The target is a DUF3088 domain-containing protein from Pseudomonadota, possibly a single domain of it: MSLSRDTLFIIKAPFEDRALEGTWFCTSCATMEGALLANPHWANRIDVRRSEFPRPRREIINLIGEGNQSMPVLVLAGGATPPADAKEFEGRYFLDEPKPITRYLAATYGGAGPHP

The starting design is an 89-residue minibinder: GSREDRERKQRLIRALLGFIREMERQPGISPRDVRRFRRILQRARAGRYSERDFRVLKRFYVKNQDKLSDDAVEAIQDLIIIIEAMRRR

In silico complex, binder last:
Amino acid sequence: MSLSRDTLFIIKAPFEDRALEGTWFCTSCATMEGALLANPHWANRIDVRRSEFPRPRREIINLIGEGNQSMPVLVLAGGATPPADAKEFEGRYFLDEPKPITRYLAATYGGAGPHP
Amino acid sequence: GSREDRERKQRLIRALLGFIREMERQPGISPRDVRRFRRILQRARAGRYSERDFRVLKRFYVKNQDKLSDDAVEAIQDLIIIIEAMRRR
Repeated sequence: MSLSRDTLFIIKAPFEDRALEGTWFCTSCATMEGALLANPHWANRIDVRRSEFPRPRREIINLIGEGNQSMPVLVLAGGATPPADAKEFEGRYFLDEPKPITRYLAATYGGAGPHP
Repeated sequence: GSREDRERKQRLIRALLGFIREMERQPGISPRDVRRFRRILQRARAGRYSERDFRVLKRFYVKNQDKLSDDAVEAIQDLIIIIEAMRRR
């Protein structure tokens, strides 16, 4: 049971948080949306899944466990060579911060990486 | 009146206790954070809770929700909802 493609989970925007009145977007996820806009070819190479804000985030839990529900998160395909900063859950590797994610995508698929 | 004040106070106290209980179950929780929440509980029991206390709780939720269990997230969300309802009258 391994992913055939690198899979990026982003919180769908706008969203509501039942504890905080109003409508919101996730700033880290907006960074990922900007990176995808700058690198349109990534959408043909990876799966991008836009998920709802509330917990539990069952699809993510099923892949990398209950303790790793943050978004954005990139879960690496089976057989991928994980970068040194990748986290691991039961043989699956993942990156859960925008700069590590975008560095990996640019290195793997080409395109613009995150400005240092 | 005083009956409504006592009822609101008890709802707040129960929600705070529920949140603190979940926080104490978190494996890596900071004892300093738990002590802070217990001080807020003490102030709530004494009728001395404040806007600052509410901001502390909301800021903690915003900053730390990714690190909390699902049960702890639910508890602090419930607590914030109760506090906001009290503020609106």

The site is mostly loops: target residues D17 to E21, a stretch from F53 to R57, and Q69 and S70, with helical I61 nearby. The binder meets it with its third and fourth helices. All structures and outcomes here are computed, not measured. Each mutant is compared with the baseline, the best design so far.

Q: What would you expect from Y to M at position 61 with I to A at position 81?

A: Expect much weaker binding, with no reliable pose. Binder Y61, on helix 3, hydrogen-bonds to target D17 and packs against D17, A19 and L20, while I81, on helix 4, rests on target R18. Methionine lacks the hydroxyl and alanine the reach, so either could be responsible.

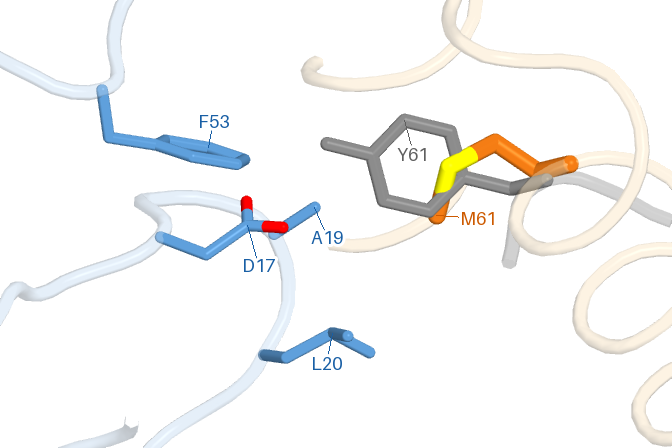
Y to M at position 61, overlaid on the baseline pose near target D17, A19, L20 and F53, with the old side chain gray, the new orange and the target blue. Throughout, dashed lines are the polar contacts of just the one model drawn; the text counts only contacts that most of the models share.

Q: I'm curious: do Q to K at position 65, E to D at position 74 and I to A at position 81 give a firmer grip?

A: No, a far looser one is predicted, without a dependable pose. Binder Q65 ordinarily lies against target F53, and E74 only grazes target R18. Shortening I81 is a shared suspect with the previous mutant.

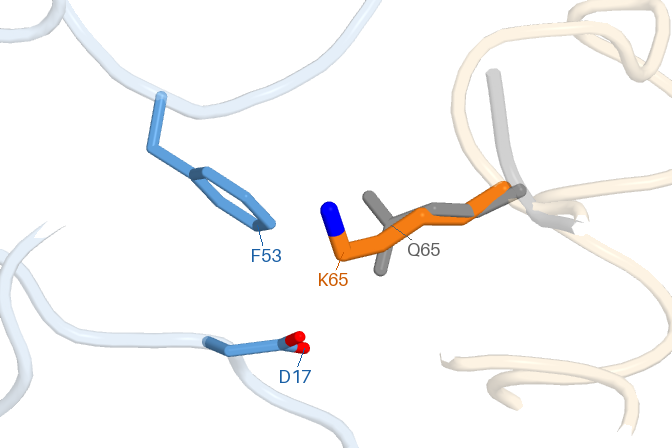
Q to K at position 65, overlaid on the baseline pose near target D17 and F53.

Q: Would you expect S to L at position 2 and E to S at position 74 to help?

A: No, predicted engagement is about the same. Binder position 2 makes no lasting contact either way. S74 gains a backbone hydrogen bond with target R18, and binder D70 no longer sits close to the like-charged target E66, yet no benefit shows. Neither replacement is kept.

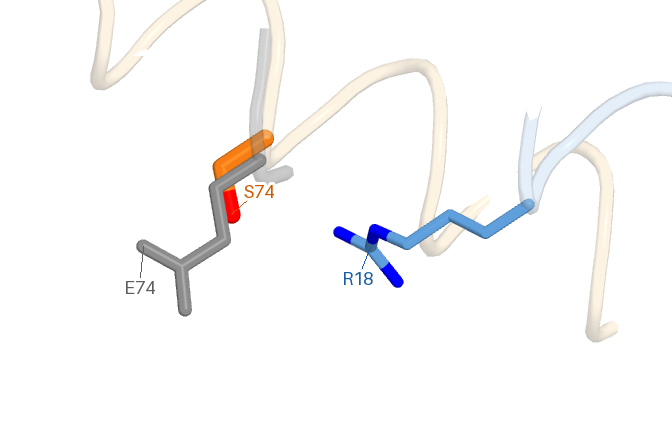
E to S at position 74, beside target R18.

Q: Do D to W at position 70 and D to Y at position 78 improve or spoil binding?

A: They are predicted to spoil it badly, leaving no convincing pose. On helix 4, binder D70 forms a salt bridge with target R55, packs on P56 and hydrogen-bonds to Q69, while D78 pairs with target R18. Neutral rings cannot supply either charge pair, a likely reason.

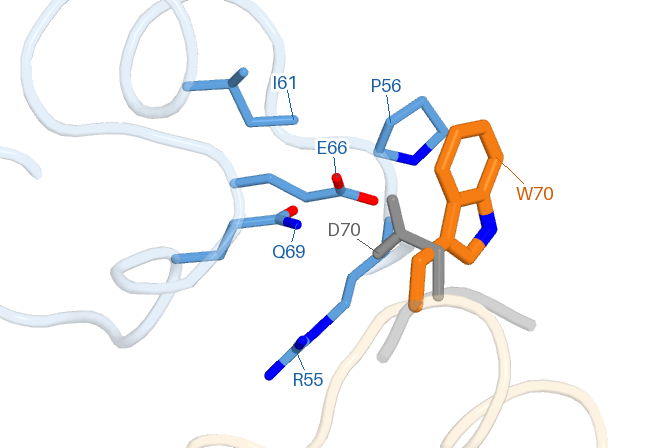
D to W at position 70, among target R55, P56, I61, E66 and Q69.

Q: Assume V to M at position 62, V to T at position 73 and Q to W at position 77. Is binding predicted to drop?

A: Yes, sharply, and the pose becomes uncertain. In the baseline, binder V62 brushes target L20, V73 packs on R55, and Q77 hydrogen-bonds to R18 while touching R18 and A19. Tryptophan may crowd that loop, though the other replacements could contribute.

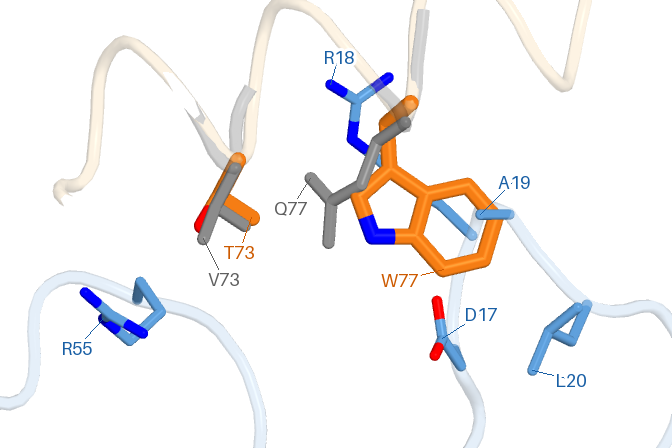
Q to W at position 77 and V to T at position 73, overlaid on the baseline pose near target D17 to L20 and R55.

Q: What would you expect from Y to F at position 61, D to F at position 70 and E to V at position 74?

A: Expect far weaker binding and no trustworthy pose. Binder F61 keeps the ring but lacks the hydroxyl for target D17, and F70 cannot salt-bridge to R55. Those losses plausibly outweigh the slight contact at position 74.

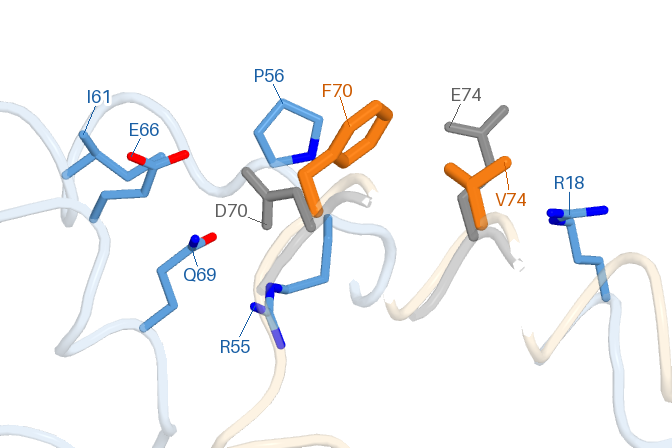
D to F at position 70 and E to V at position 74, overlaid on the baseline pose near target R18, R55, P56, I61, E66 and Q69.

Q: Do Q to D at position 77 and D to Y at position 78 hold the target more firmly?

A: No, much less firmly in the prediction, which finds no settled pose. Both binder positions serve target R18. Moving the negative charge one residue along apparently cannot stand in for the original hydrogen bond and salt bridge.

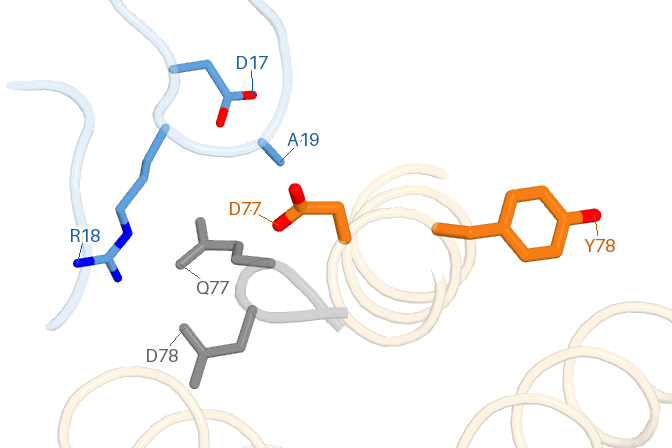
Q to D at position 77 and D to Y at position 78, near target D17, R18 and A19.

Q: Would you expect E to R at position 4 and Q to K at position 65 to help?

A: No, they should hinder engagement. Binder position 4 stays off the interface, and K65 keeps glutamine's packing on target F53 and backbone hydrogen bond to R55. The contacts don't explain the loss, although added positive charge may suit this arginine-rich site poorly.

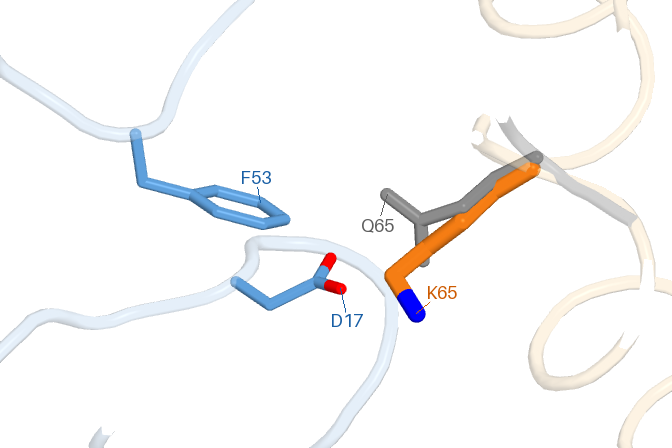
Q to K at position 65, beside target D17 and F53.

Q: Do D to G at position 70 and I to V at position 81 improve or spoil binding?

A: They are predicted to spoil it severely. Binder G70 loses the salt bridge, hydrogen bond and packing, merely skimming target R55, E66 and Q69. V81, one carbon shorter than isoleucine, hardly reaches target R18. Both arginines lose support together.

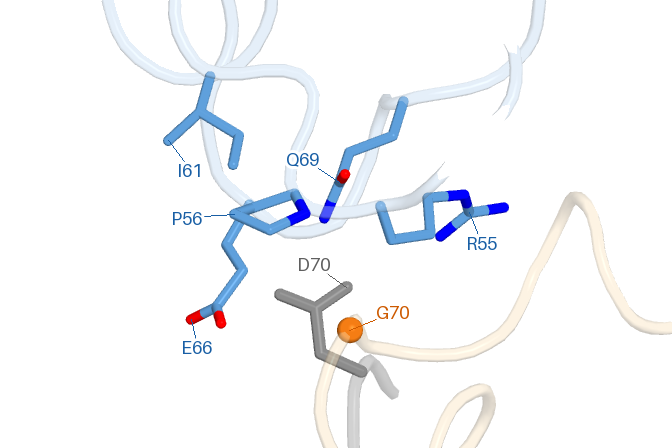
D to G at position 70, among target R55, P56, I61, E66 and Q69.

Q: Assume A to V at position 15 and I to A at position 81. Is binding predicted to drop?

A: Yes, steeply, with no credible pose. Binder A15, on helix 1, has no regular target contact, so suspicion falls on I81, whose long side chain can cover the hydrocarbon stem of target R18. Still, V15 might disturb the binder's fold.

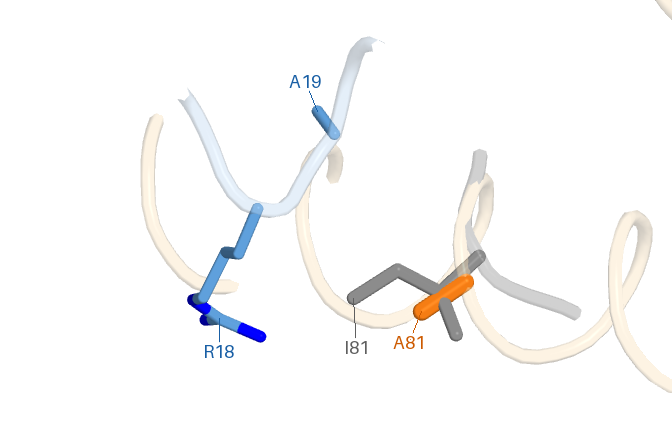
I to A at position 81, beside target R18 and A19.

Q: What would you expect from K to L at position 58, Y to H at position 61 and D to N at position 66?

A: Expect much weaker binding and an unresolved pose. Binder K58 originally skims target L20, and D66 packs on target S70. Histidine may be too short to reproduce Y61's bond to target D17, but its effect isn't isolated.

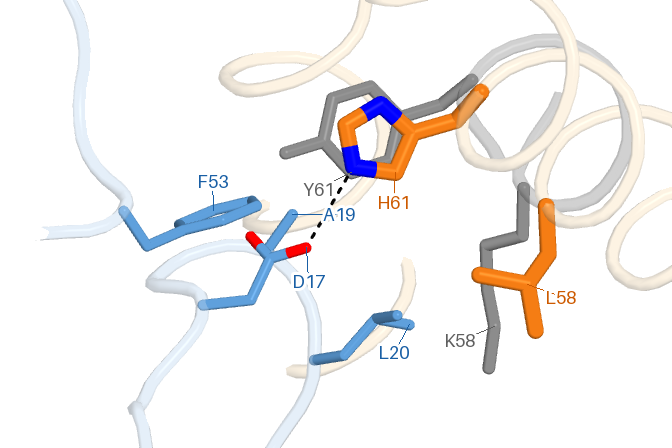
Y to H at position 61 and K to L at position 58, near target D17, A19, L20 and F53.

Q: Do D to Y at position 66, D to L at position 70 and D to I at position 78 tighten the hold?

A: No, the predicted hold is far weaker, with no clear pose. The binder gives up three negative charges, including its salt bridges to target R55 and R18. Hydrophobic bulk seems a poor substitute.

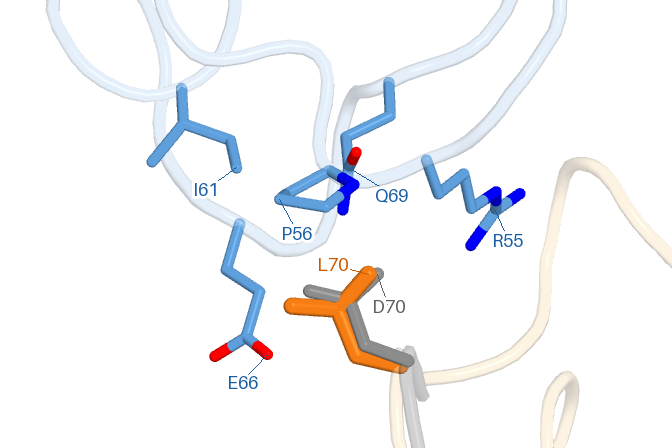
D to L at position 70, among target R55, P56, I61, E66 and Q69.

Q: Would you expect K to Y at position 58, L to V at position 68 and I to V at position 81 to help?

A: No, they should hinder engagement greatly, and no reliable pose emerges. Binder L68, in the loop between helices 3 and 4, makes a backbone hydrogen bond to target R55. Valine might reshape that loop, but I81 also shrinks, and position 58 gains bulk near target L20.

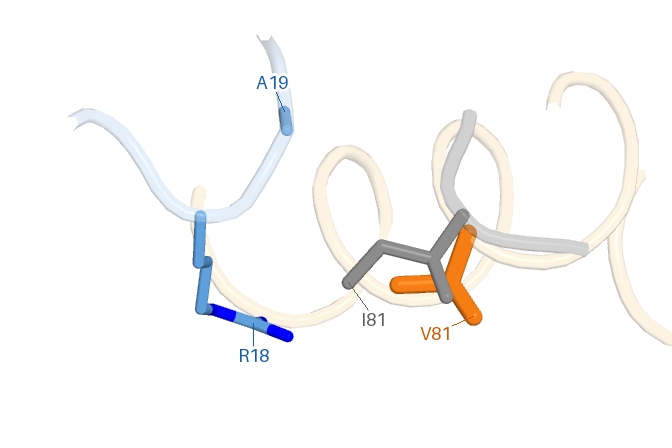
I to V at position 81, overlaid on the baseline pose near target R18 and A19.

Q: Do Q to Y at position 65, D to E at position 66 and D to Y at position 70 improve or spoil binding?

A: They are predicted to spoil it. Binder Y65 retains glutamine's contacts, and E66 trades packing on target S70 for a salt bridge to R57 and a hydrogen bond to the M71 backbone. Binder Y70 packs on target R55 and P56 but loses the salt bridge and the Q69 bond. The gains may cushion that loss, since other mutants at position 70 fare worse.

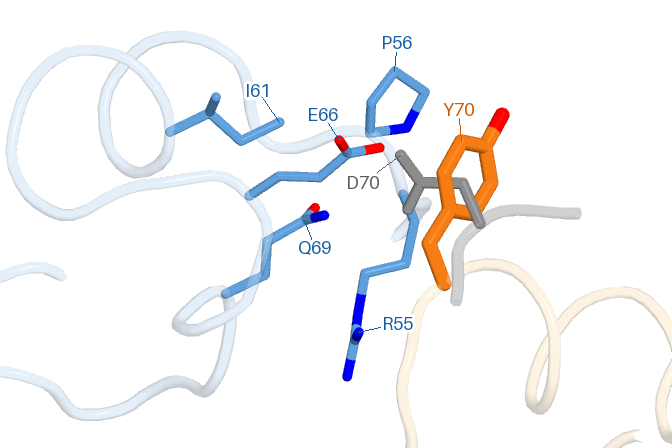
D to Y at position 70, among target R55, P56, I61, E66 and Q69.

Q: Assume Q to M at position 65 and E to S at position 74. Is binding predicted to drop?

A: No, it's predicted to rise, and this becomes the baseline. Binder M65 preserves the contacts with target F53 and R55, while S74 again makes its backbone hydrogen bond with R18. Serine brought no gain earlier, which points tentatively to methionine, whose flexible, nonpolar chain suits an aromatic neighbour.

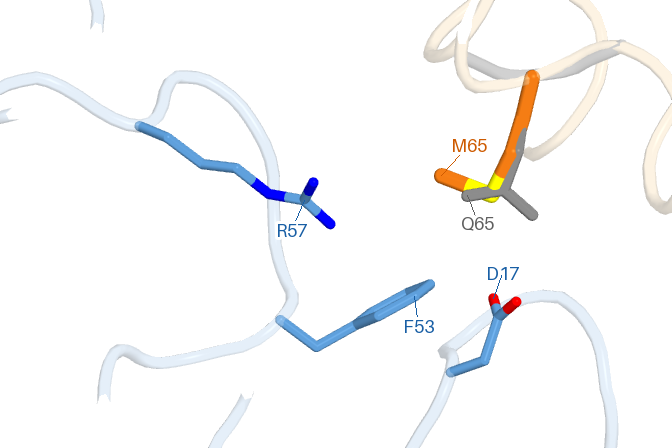
Q to M at position 65, beside target D17, F53 and R57.

Q: What would you expect from L to N at position 12, Q to L at position 42 and E to R at position 84?

A: Expect stronger binding, so all three join the baseline. Binder positions 12 and 42 remain off the interface. Where E84 made no steady contact, R84 hydrogen-bonds to the target's A19 backbone and packs on E21. Elsewhere, binder K58 settles on target L20, D70 packs on R55, and S74 adds a hydrogen bond to R18. Arginine's reach and charge plausibly suit target E21's surroundings, though the distant replacements may contribute.

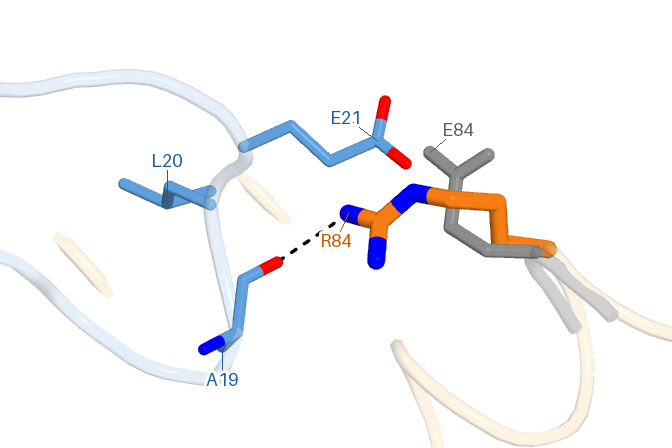
E to R at position 84, beside target A19, L20 and E21.

The best design carries N12, L42, M65, S74 and R84, and is predicted, with a confident interface, to bind better than the start: GSREDRERKQRNIRALLGFIREMERQPGISPRDVRRFRRILLRARAGRYSERDFRVLKRFYVKNMDKLSDDAVSAIQDLIIIIRAMRRR

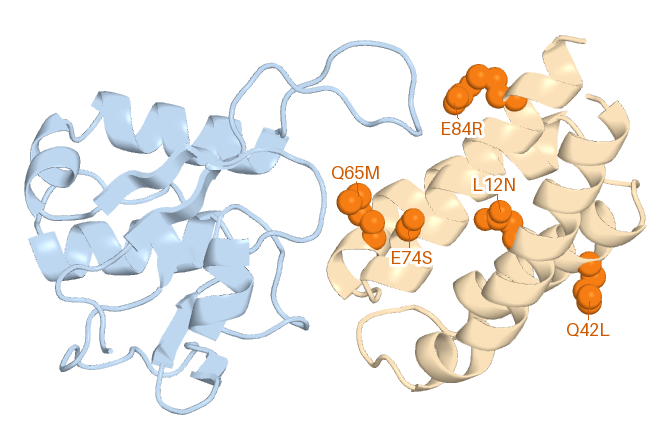
The final complex, target pale blue and binder pale orange, with side chains that differ from the start as orange spheres.

Since replacements always come in groups, each preference is an inference. The predictions favor surrounding the target's two central arginines. For R55, that means binder D70's negative charge and backbone hydrogen bonds at positions 65 and 68. For R18, it means acidic D78, polar Q77 and S74, and a full-sized hydrophobic I81.

They also favor the binder's Y61, with both ring and hydroxyl, against target D17, A19 and L20, and methionine at 65 against target F53. Near target E21, long positive side chains fit: binder R84, alongside the salt-bridging R88.

Avoid neutralizing binder positions 70 and 78, shortening I81, or replacing Y61 or Q77, as every mutant doing so is predicted to bind less well.